# Mutating a nanobody against the Bsl6464 protein

The target, Bsl6464: MLAITSHAYRPGVMTELSERTKANMDVVLEETCRQLPHGGDHDSRKFIAERLIEAAQAGHSTLGELGIVARRALAEIIAKGS

The starting nanobody (VHH): QVQLVESGGGLVQSGDSLRLSCTASGRSISGMLMGWYRQAPGKRRELVADITLLGGTNYADSVKGRFTISRDNTKDTVYLQMNSLKPEDTAVYYCNALDWNTGDDYWGKGTQVTVSS

Computed backbone of the complex, before any changes:
């Protein structure tokens, strides 16, 4: 369990992501959100997007790597909604 | 910092069309996921449509076939063409931009669309 005081992502330490990486994040987000009712609400979509950004900043840039991250984030959303 | 300004809302009759515009200032939208959300009184804000960096689109089931989202990155503008409007489409429509580099998202102040029967 991550500490209860987990904080929002801090933009000031971000690096510019490549256009290819951003395109992969877009594809993965949309594919993942299609599994949510109505394509997902903003909170759910942002939750998944933030996980993708964290992964991309950590050096994960492929559709496969980002897909795993998004599917895990989706599972968390579904578990909260049950 | 990005500022988004919506325009094109109004009062129309069932079956009419409207075209909403969302113009960004501050930074280019070319690196952002752009979308339209709407909120009717007493309801939660819901996704209407979004459009990716490469032009991929996604629509809520309730608007598929009637609404079309598009973007013009040279004008930093996103459009929502709304055809065959229904009273159920009555809502405040908000533009949203998500910056993939920072995770920040930006919202417009909204534009009212009212569809009378």
């Amino acid at each position: 369990m991550l500490a209860i005081t987990s904080h929002a992502y801090r933009p000031g330490v971000m690096t510019e992501l490549s256009e290819r990486t951003k395109a992969n994040m877009d594809v993965v987000l949309e594919e993942t959100c299609r599994q949510l009712p109505h394509g997902g609400d903003h909170d759910s979509r942002k939750f998944i997007a933030e996980r993708l950004i964290e992964a991309a900043q950590a050096g994960h840039s492929t559709l496969g790597e980002l897909g795993i991250v998004a599917r895990r984030a989706l599972a968390e959303i579904i578990a909260k909604g049950s | 910092q990005v500022q988004l300004v919506e325009s094109g809302g109004g009062l129309v009759q069932s079956g009419d069309s409207l075209r909403l515009s969302c113009t960004a200032s501050g930074r280019s939208i070319s690196g952002m996921l752009m979308g339209w959300y709407r909120q009717a009184p007493g309801k939660r804000r819901e996704l209407v449509a979004d459009i990716t960096l490469l032009g991929g689109t996604n629509y809520a089931d309730s608007v598929k076939g009637r609404f079309t989202i598009s973007r013009d990155n040279t004008k930093d503008t996103v459009y929502l063409q709304m055809n065959s409007l229904k009273p159920e489409d009555t809502a405040v429509y908000y533009c949203n931009a998500l910056d993939w580099n920072t995770g920040d998202d930006y919202w417009g102040k909204g534009t009212q669309v009212t569809v009378s029967s």

Residues are numbered sequentially along each chain, not by an antibody scheme. All structures and binding outcomes here come from computation, not measurement.

## The site

The site is mostly helical. The nanobody's CDR2 loop meets target Lys22, Ala23 and Asp26. In CDR3, Trp100 lies against target Lys22, Met25, Asp26, Leu29, Ala49, Leu52 and Ile53, while Asn101 reaches a target loop and Asp105 faces target His42 and Lys46. Framework residues of the binder also touch target Asp41, His42 and Arg45.

Each variant is a single binder mutation of the working design, meaning the best design so far.

## Variant 1: Asp105Ser

Should Asp105Ser be adopted, the target is predicted to be held far more weakly. In CDR3, Asp105 hydrogen-bonds to target His42 and rests against target Lys46, forming a salt bridge. Serine is shorter and uncharged, so loss of that ion pair is a likely cause, although the variant cannot be placed reliably on the target.

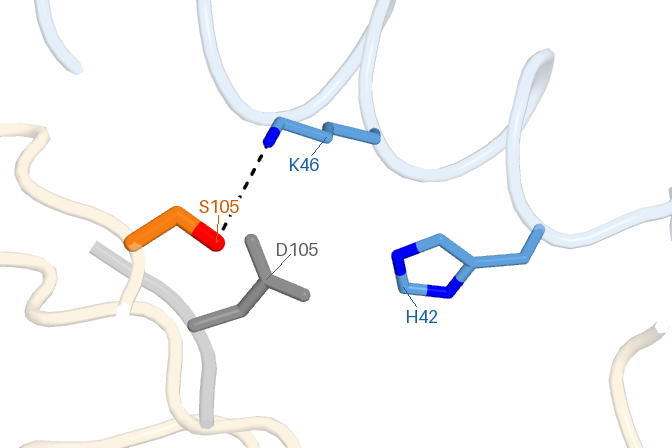
Asp105Ser with target His42 and Lys46, showing the old side chain in gray, the new one in orange and target residues in blue. In every panel, a dashed line is a polar contact in that particular model; a bond that most other predictions lack is treated as absent in the text.

## Variant 2: Gly103Ser

With Gly103Ser, predicted binding goes down. This CDR3 glycine only grazes target Lys46 and Ile53, and the serine version gives no dependable binding geometry. Glycine fits tight spaces and permits unusual backbone angles, either of which may matter here.

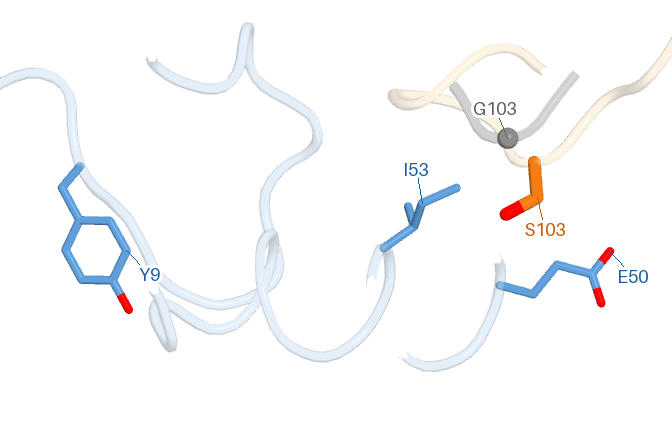
Gly103Ser with target Tyr9, Glu50 and Ile53.

## Variant 3: Leu53Asn

Leu53Asn seems to diminish computed affinity. In CDR2, Leu53 leans on target Lys22 and Asp26, and its backbone hydrogen-bonds to the latter. The contacts of asparagine are uncertain, but a polar amide is probably a poorer partner than leucine for the hydrocarbon stem of a lysine.

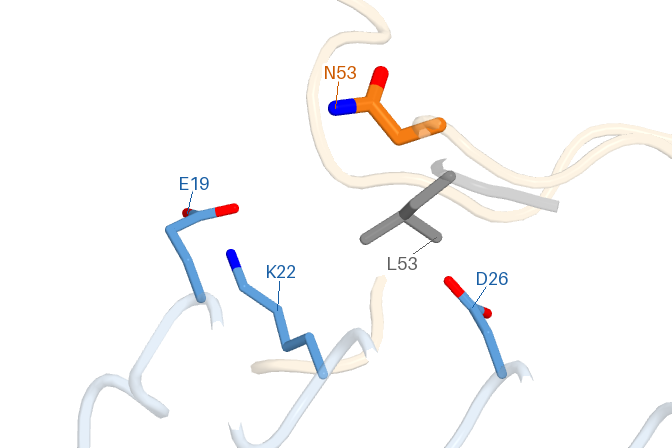
Leu53Asn with target Glu19, Lys22 and Asp26.

## Variant 4: Asp99Met

Judged against the working design, Asp99Met confers diminished predicted binding. This CDR3 aspartate hardly reaches target Ile53, and the methionine variant has no trustworthy placement, so contacts do not explain the loss.

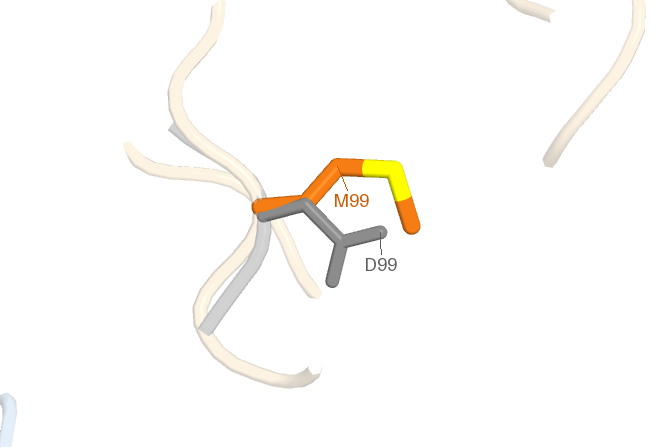
Asp99Met, with no target residue near enough to draw.

## Variant 5: Leu33Tyr

The Leu33Tyr substitution is predicted to reduce affinity. Leu33, in CDR1, brushes target Asp26, Leu29, Glu30 and Arg45. A rigid aromatic ring may be too bulky for this space, though the modelled complex is too uncertain to show it.

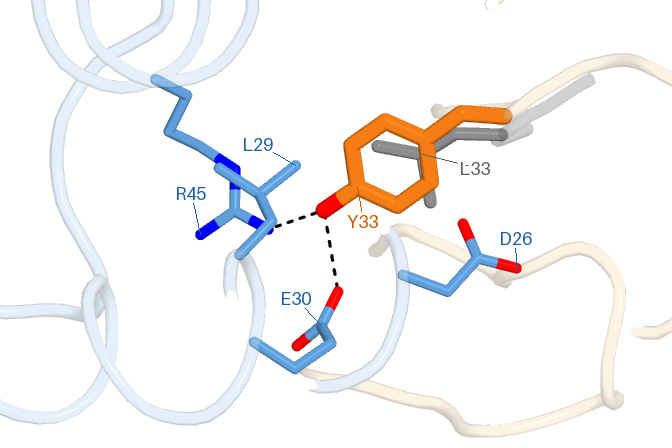
Leu33Tyr with target Asp26, Leu29, Glu30 and Arg45.

## Variant 6: Asp50Gly

Should Asp50Gly be adopted, the target is expected to be held about as tightly as before. Asp50, in CDR2, forms a salt bridge with target Arg45 but also sits near the negative charge of target Glu30. Glycine makes no lasting contact, so it plausibly removes an attraction and a repulsion that roughly cancel. The starting nanobody remains the working design.

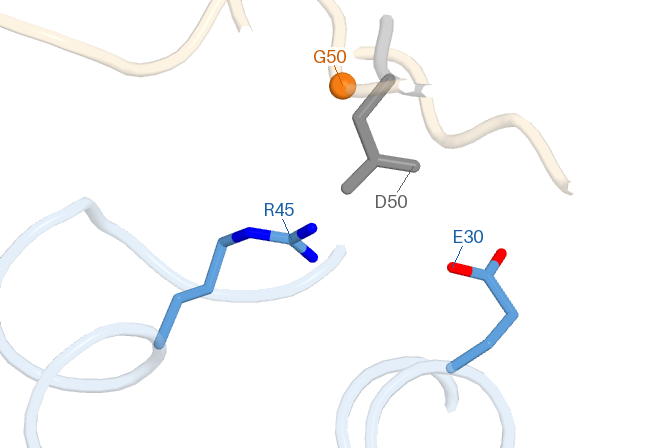
Asp50Gly with target Glu30 and Arg45.

## Variant 7: Gly103Tyr

With Gly103Tyr, predicted binding falls steeply. The glycine's light contact with target Lys46 and Ile53 gives way to a complex with no reliable arrangement. Tyrosine costs more than serine, which suggests that this part of CDR3 has little room for a side chain.

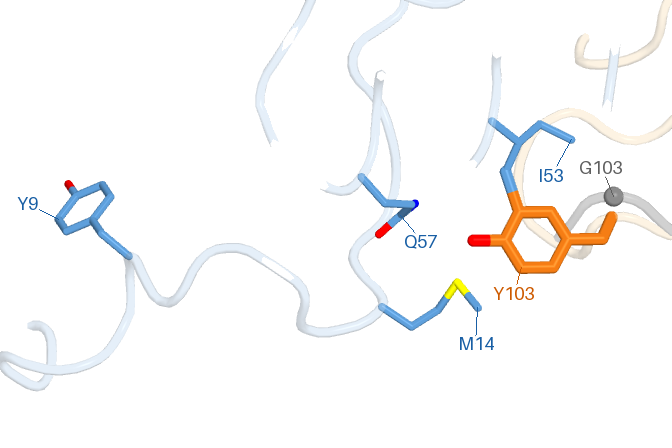
Gly103Tyr with target Tyr9, Met14, Ile53 and Gln57.

## Variant 8: Thr52Gly

Thr52Gly seems to enhance modelled affinity. Thr52, in CDR2, sits against target Asp26, which glycine scarcely touches, and the salt bridge from binder Arg44 to target Asp41 also disappears. These losses do not explain a gain. Perhaps removing a branched side chain lets the loop settle more comfortably against the helix. Thr52Gly is carried into the working design.

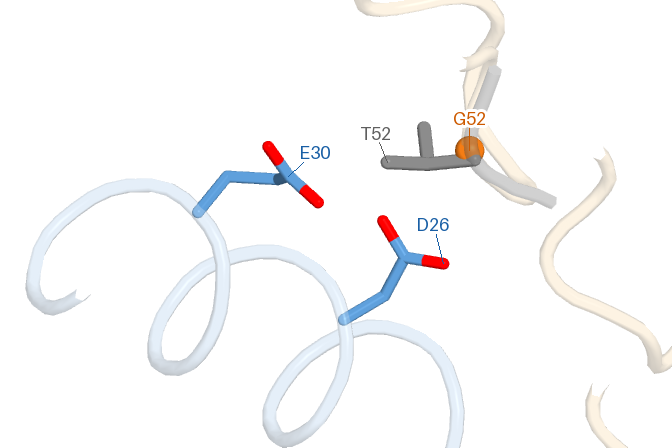
Thr52Gly with target Asp26 and Glu30.

## Variant 9: Gly56Arg

Judged against the working design, Gly56Arg confers improved predicted binding. Glycine at this CDR2 position has no persistent partner. Arginine hydrogen-bonds to the backbone of target Asp26 and lies along target Val27 and Glu30. Its long stem offers packing surface, and its positive tip suits an acidic stretch of helix. These benefits apparently outweigh the nearby positive charge of target Arg34. The working design now carries Thr52Gly and Gly56Arg.

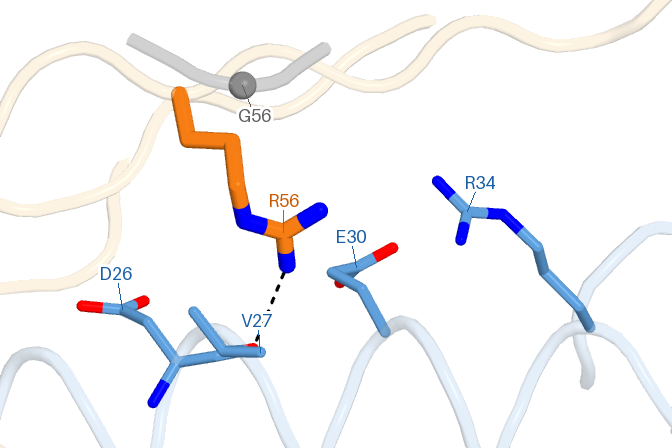
Gly56Arg with target Asp26, Val27, Glu30 and Arg34.

## Variant 10: Asp50Ile

The Asp50Ile substitution is roughly neutral for predicted affinity. Isoleucine replaces the aspartate's mixed charge interactions with packing against target Glu30 and Arg45. Elsewhere, binder Asn58 stops packing against target Glu30, and binder Gly103 loses a backbone hydrogen bond that the working design now makes to target Lys46. As with glycine here, gains and losses seem to balance, and aspartate is retained.

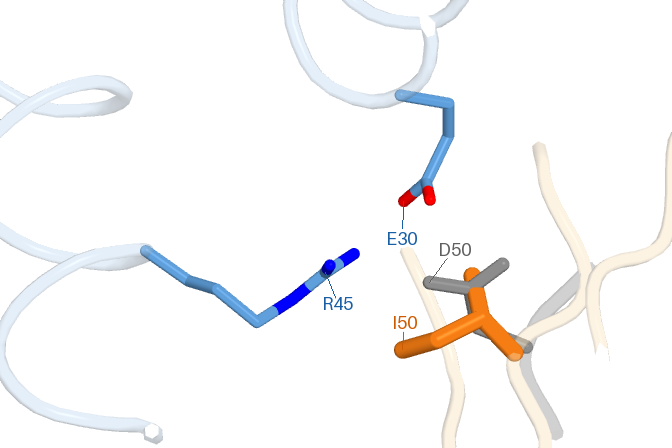
Asp50Ile with target Glu30 and Arg45.

## Variant 11: Leu33Trp

Should Leu33Trp be adopted, the target is predicted to be held much more weakly. Where leucine skims target Asp26 and Leu29, tryptophan presses against target Leu29 and Arg45. The contacts around target Glu30 also change: binder Arg56 gains a salt bridge to it and binder Asp50 is no longer close, but binder Asn58 loses both its hydrogen bond and its packing there.

Since tyrosine also fares poorly, a large ring here may disturb the fit of its neighbours. New contacts do not guarantee a better design.

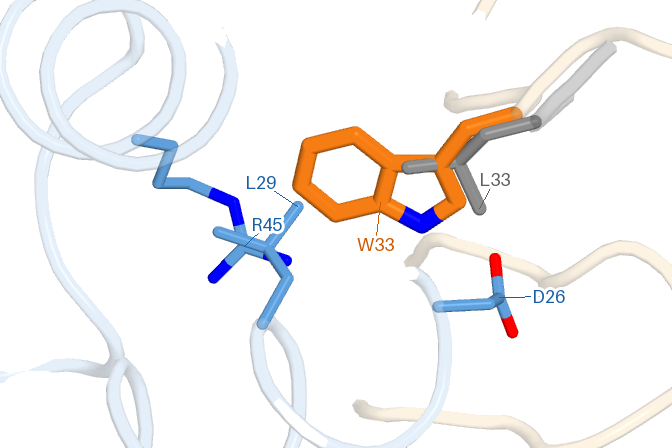
Leu33Trp with target Asp26, Leu29 and Arg45.

## Variant 12: Asn101Ile

With Asn101Ile, computed binding drops sharply. In CDR3, Asn101 packs against and hydrogen-bonds to target Glu16, bonds to the backbone of target Leu17, and uses its own backbone to bond to target Gln57. The variant yields no convincing complex. An isoleucine side chain cannot form hydrogen bonds, so it probably leaves polar groups on the target loop without a partner.

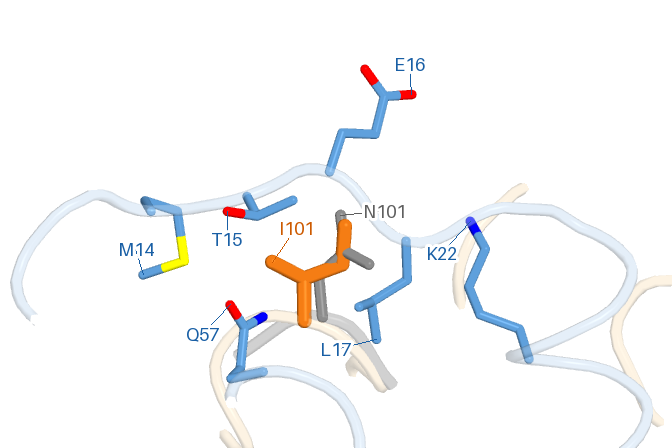
Asn101Ile with target Met14, Thr15, Glu16, Leu17, Lys22 and Gln57.

## Variant 13: Asp105Ser

Asp105Ser, now made alongside Gly52 and Arg56, seems to diminish predicted affinity. Serine keeps only a faint contact with target His42, giving up the hydrogen bond there and the salt bridge and packing with target Lys46. Binder Arg56 also loses its packing against target Val27. The penalty is milder than in the starting nanobody, but again points to a need for charge or reach.

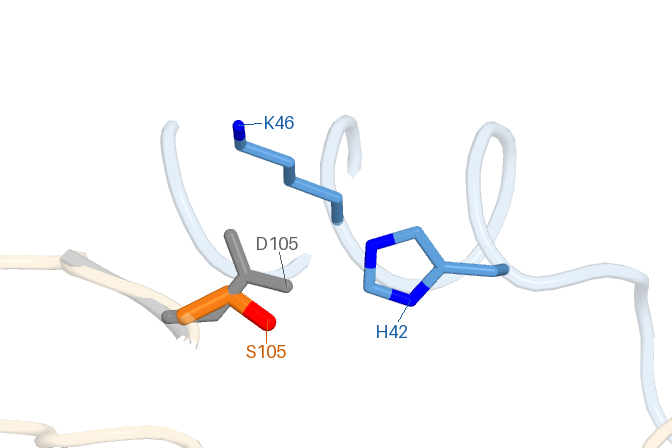
Asp105Ser with target His42 and Lys46.

## Variant 14: Gly103Ala

Judged against the working design, Gly103Ala confers weaker modelled binding. Glycine's backbone hydrogen bond to target Lys46 is replaced by glancing contacts with target Lys46, Glu50 and Ile53, and binder Asn101 loses its backbone bond to target Gln57. Even a methyl group appears to shift CDR3, consistent with the serine and tyrosine results.

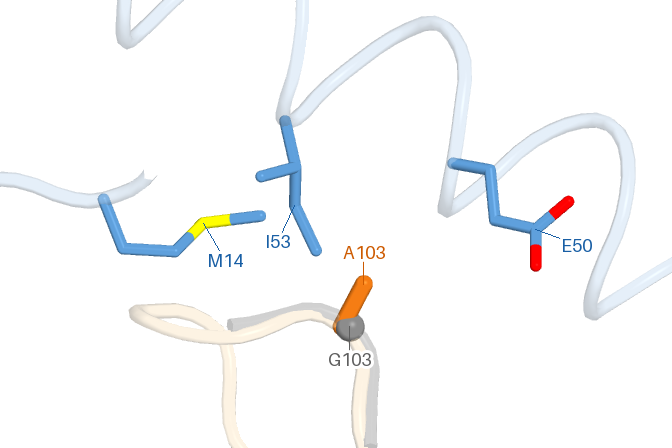
Gly103Ala with target Met14, Glu50 and Ile53.

## Variant 15: Asp99Gly

The Asp99Gly substitution greatly reduces predicted affinity. Both residues only just reach target Ile53, and binder Leu53 even regains packing against target Asp26, so the contacts offer no explanation. Because methionine is also unfavorable, aspartate may help to shape the loop that presents the adjacent Trp100.

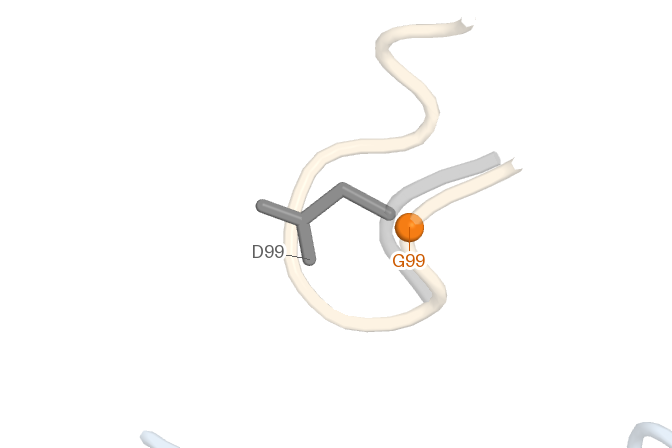
Asp99Gly, with no target residue near enough to draw.

## Variant 16: Asp105Asn

Should Asp105Asn be adopted, the target is expected to be held far more weakly. Asparagine merely grazes target His42, losing the hydrogen bond and the pairing with target Lys46. Hydrogen bonds from binder Asn101 to target Glu16 and from binder Gly103 to target Lys46 vanish too. Asparagine is nearly the size of aspartate but neutral, so this result, with those for serine, suggests that the negative charge is what matters.

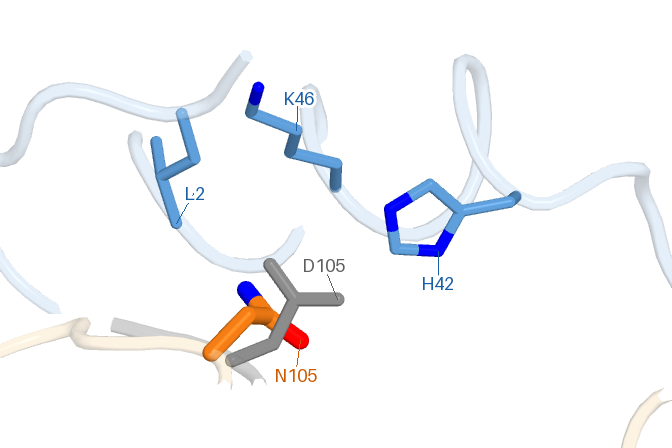
Asp105Asn with target Leu2, His42 and Lys46.

## The final design

The best design combines Thr52Gly and Gly56Arg. It is predicted to bind far better than the starting nanobody, with moderate confidence in the modelled interface.

Its sequence: QVQLVESGGGLVQSGDSLRLSCTASGRSISGMLMGWYRQAPGKRRELVADIGLLGRTNYADSVKGRFTISRDNTKDTVYLQMNSLKPEDTAVYYCNALDWNTGDDYWGKGTQVTVSS

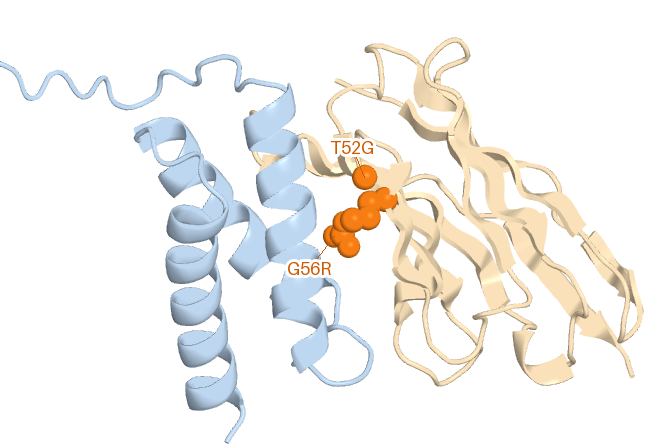
The final complex, with the target in pale blue, the binder in pale orange and the Thr52Gly and Gly56Arg positions as orange spheres.

## What this target wants from a binder

The predictions favor a CDR3 with a hydrogen-bonding asparagine at 101 for the target's Glu16 and Leu17, and a negative aspartate at 105 for its His42 and Lys46. They also favor binder Gly103 and Asp99, probably for loop fit and shape. Binder Trp100 covers a largely hydrophobic patch, and binder Tyr37 and Trp107 rest against target His42, although no variant tests these aromatics.

In CDR2, the predictions favor glycine at 52, a nonpolar leucine at 53 and a long, hydrogen-bonding arginine at 56, all facing the target helix around Asp26. Binder position 50 accepts aspartate, glycine or isoleucine about equally.

The binder changes to avoid, on these predictions, are large aromatics at 33, a polar amide at 53, replacing the aspartate at 99, a hydrophobic residue at 101, a side chain at 103 and loss of the charge at 105.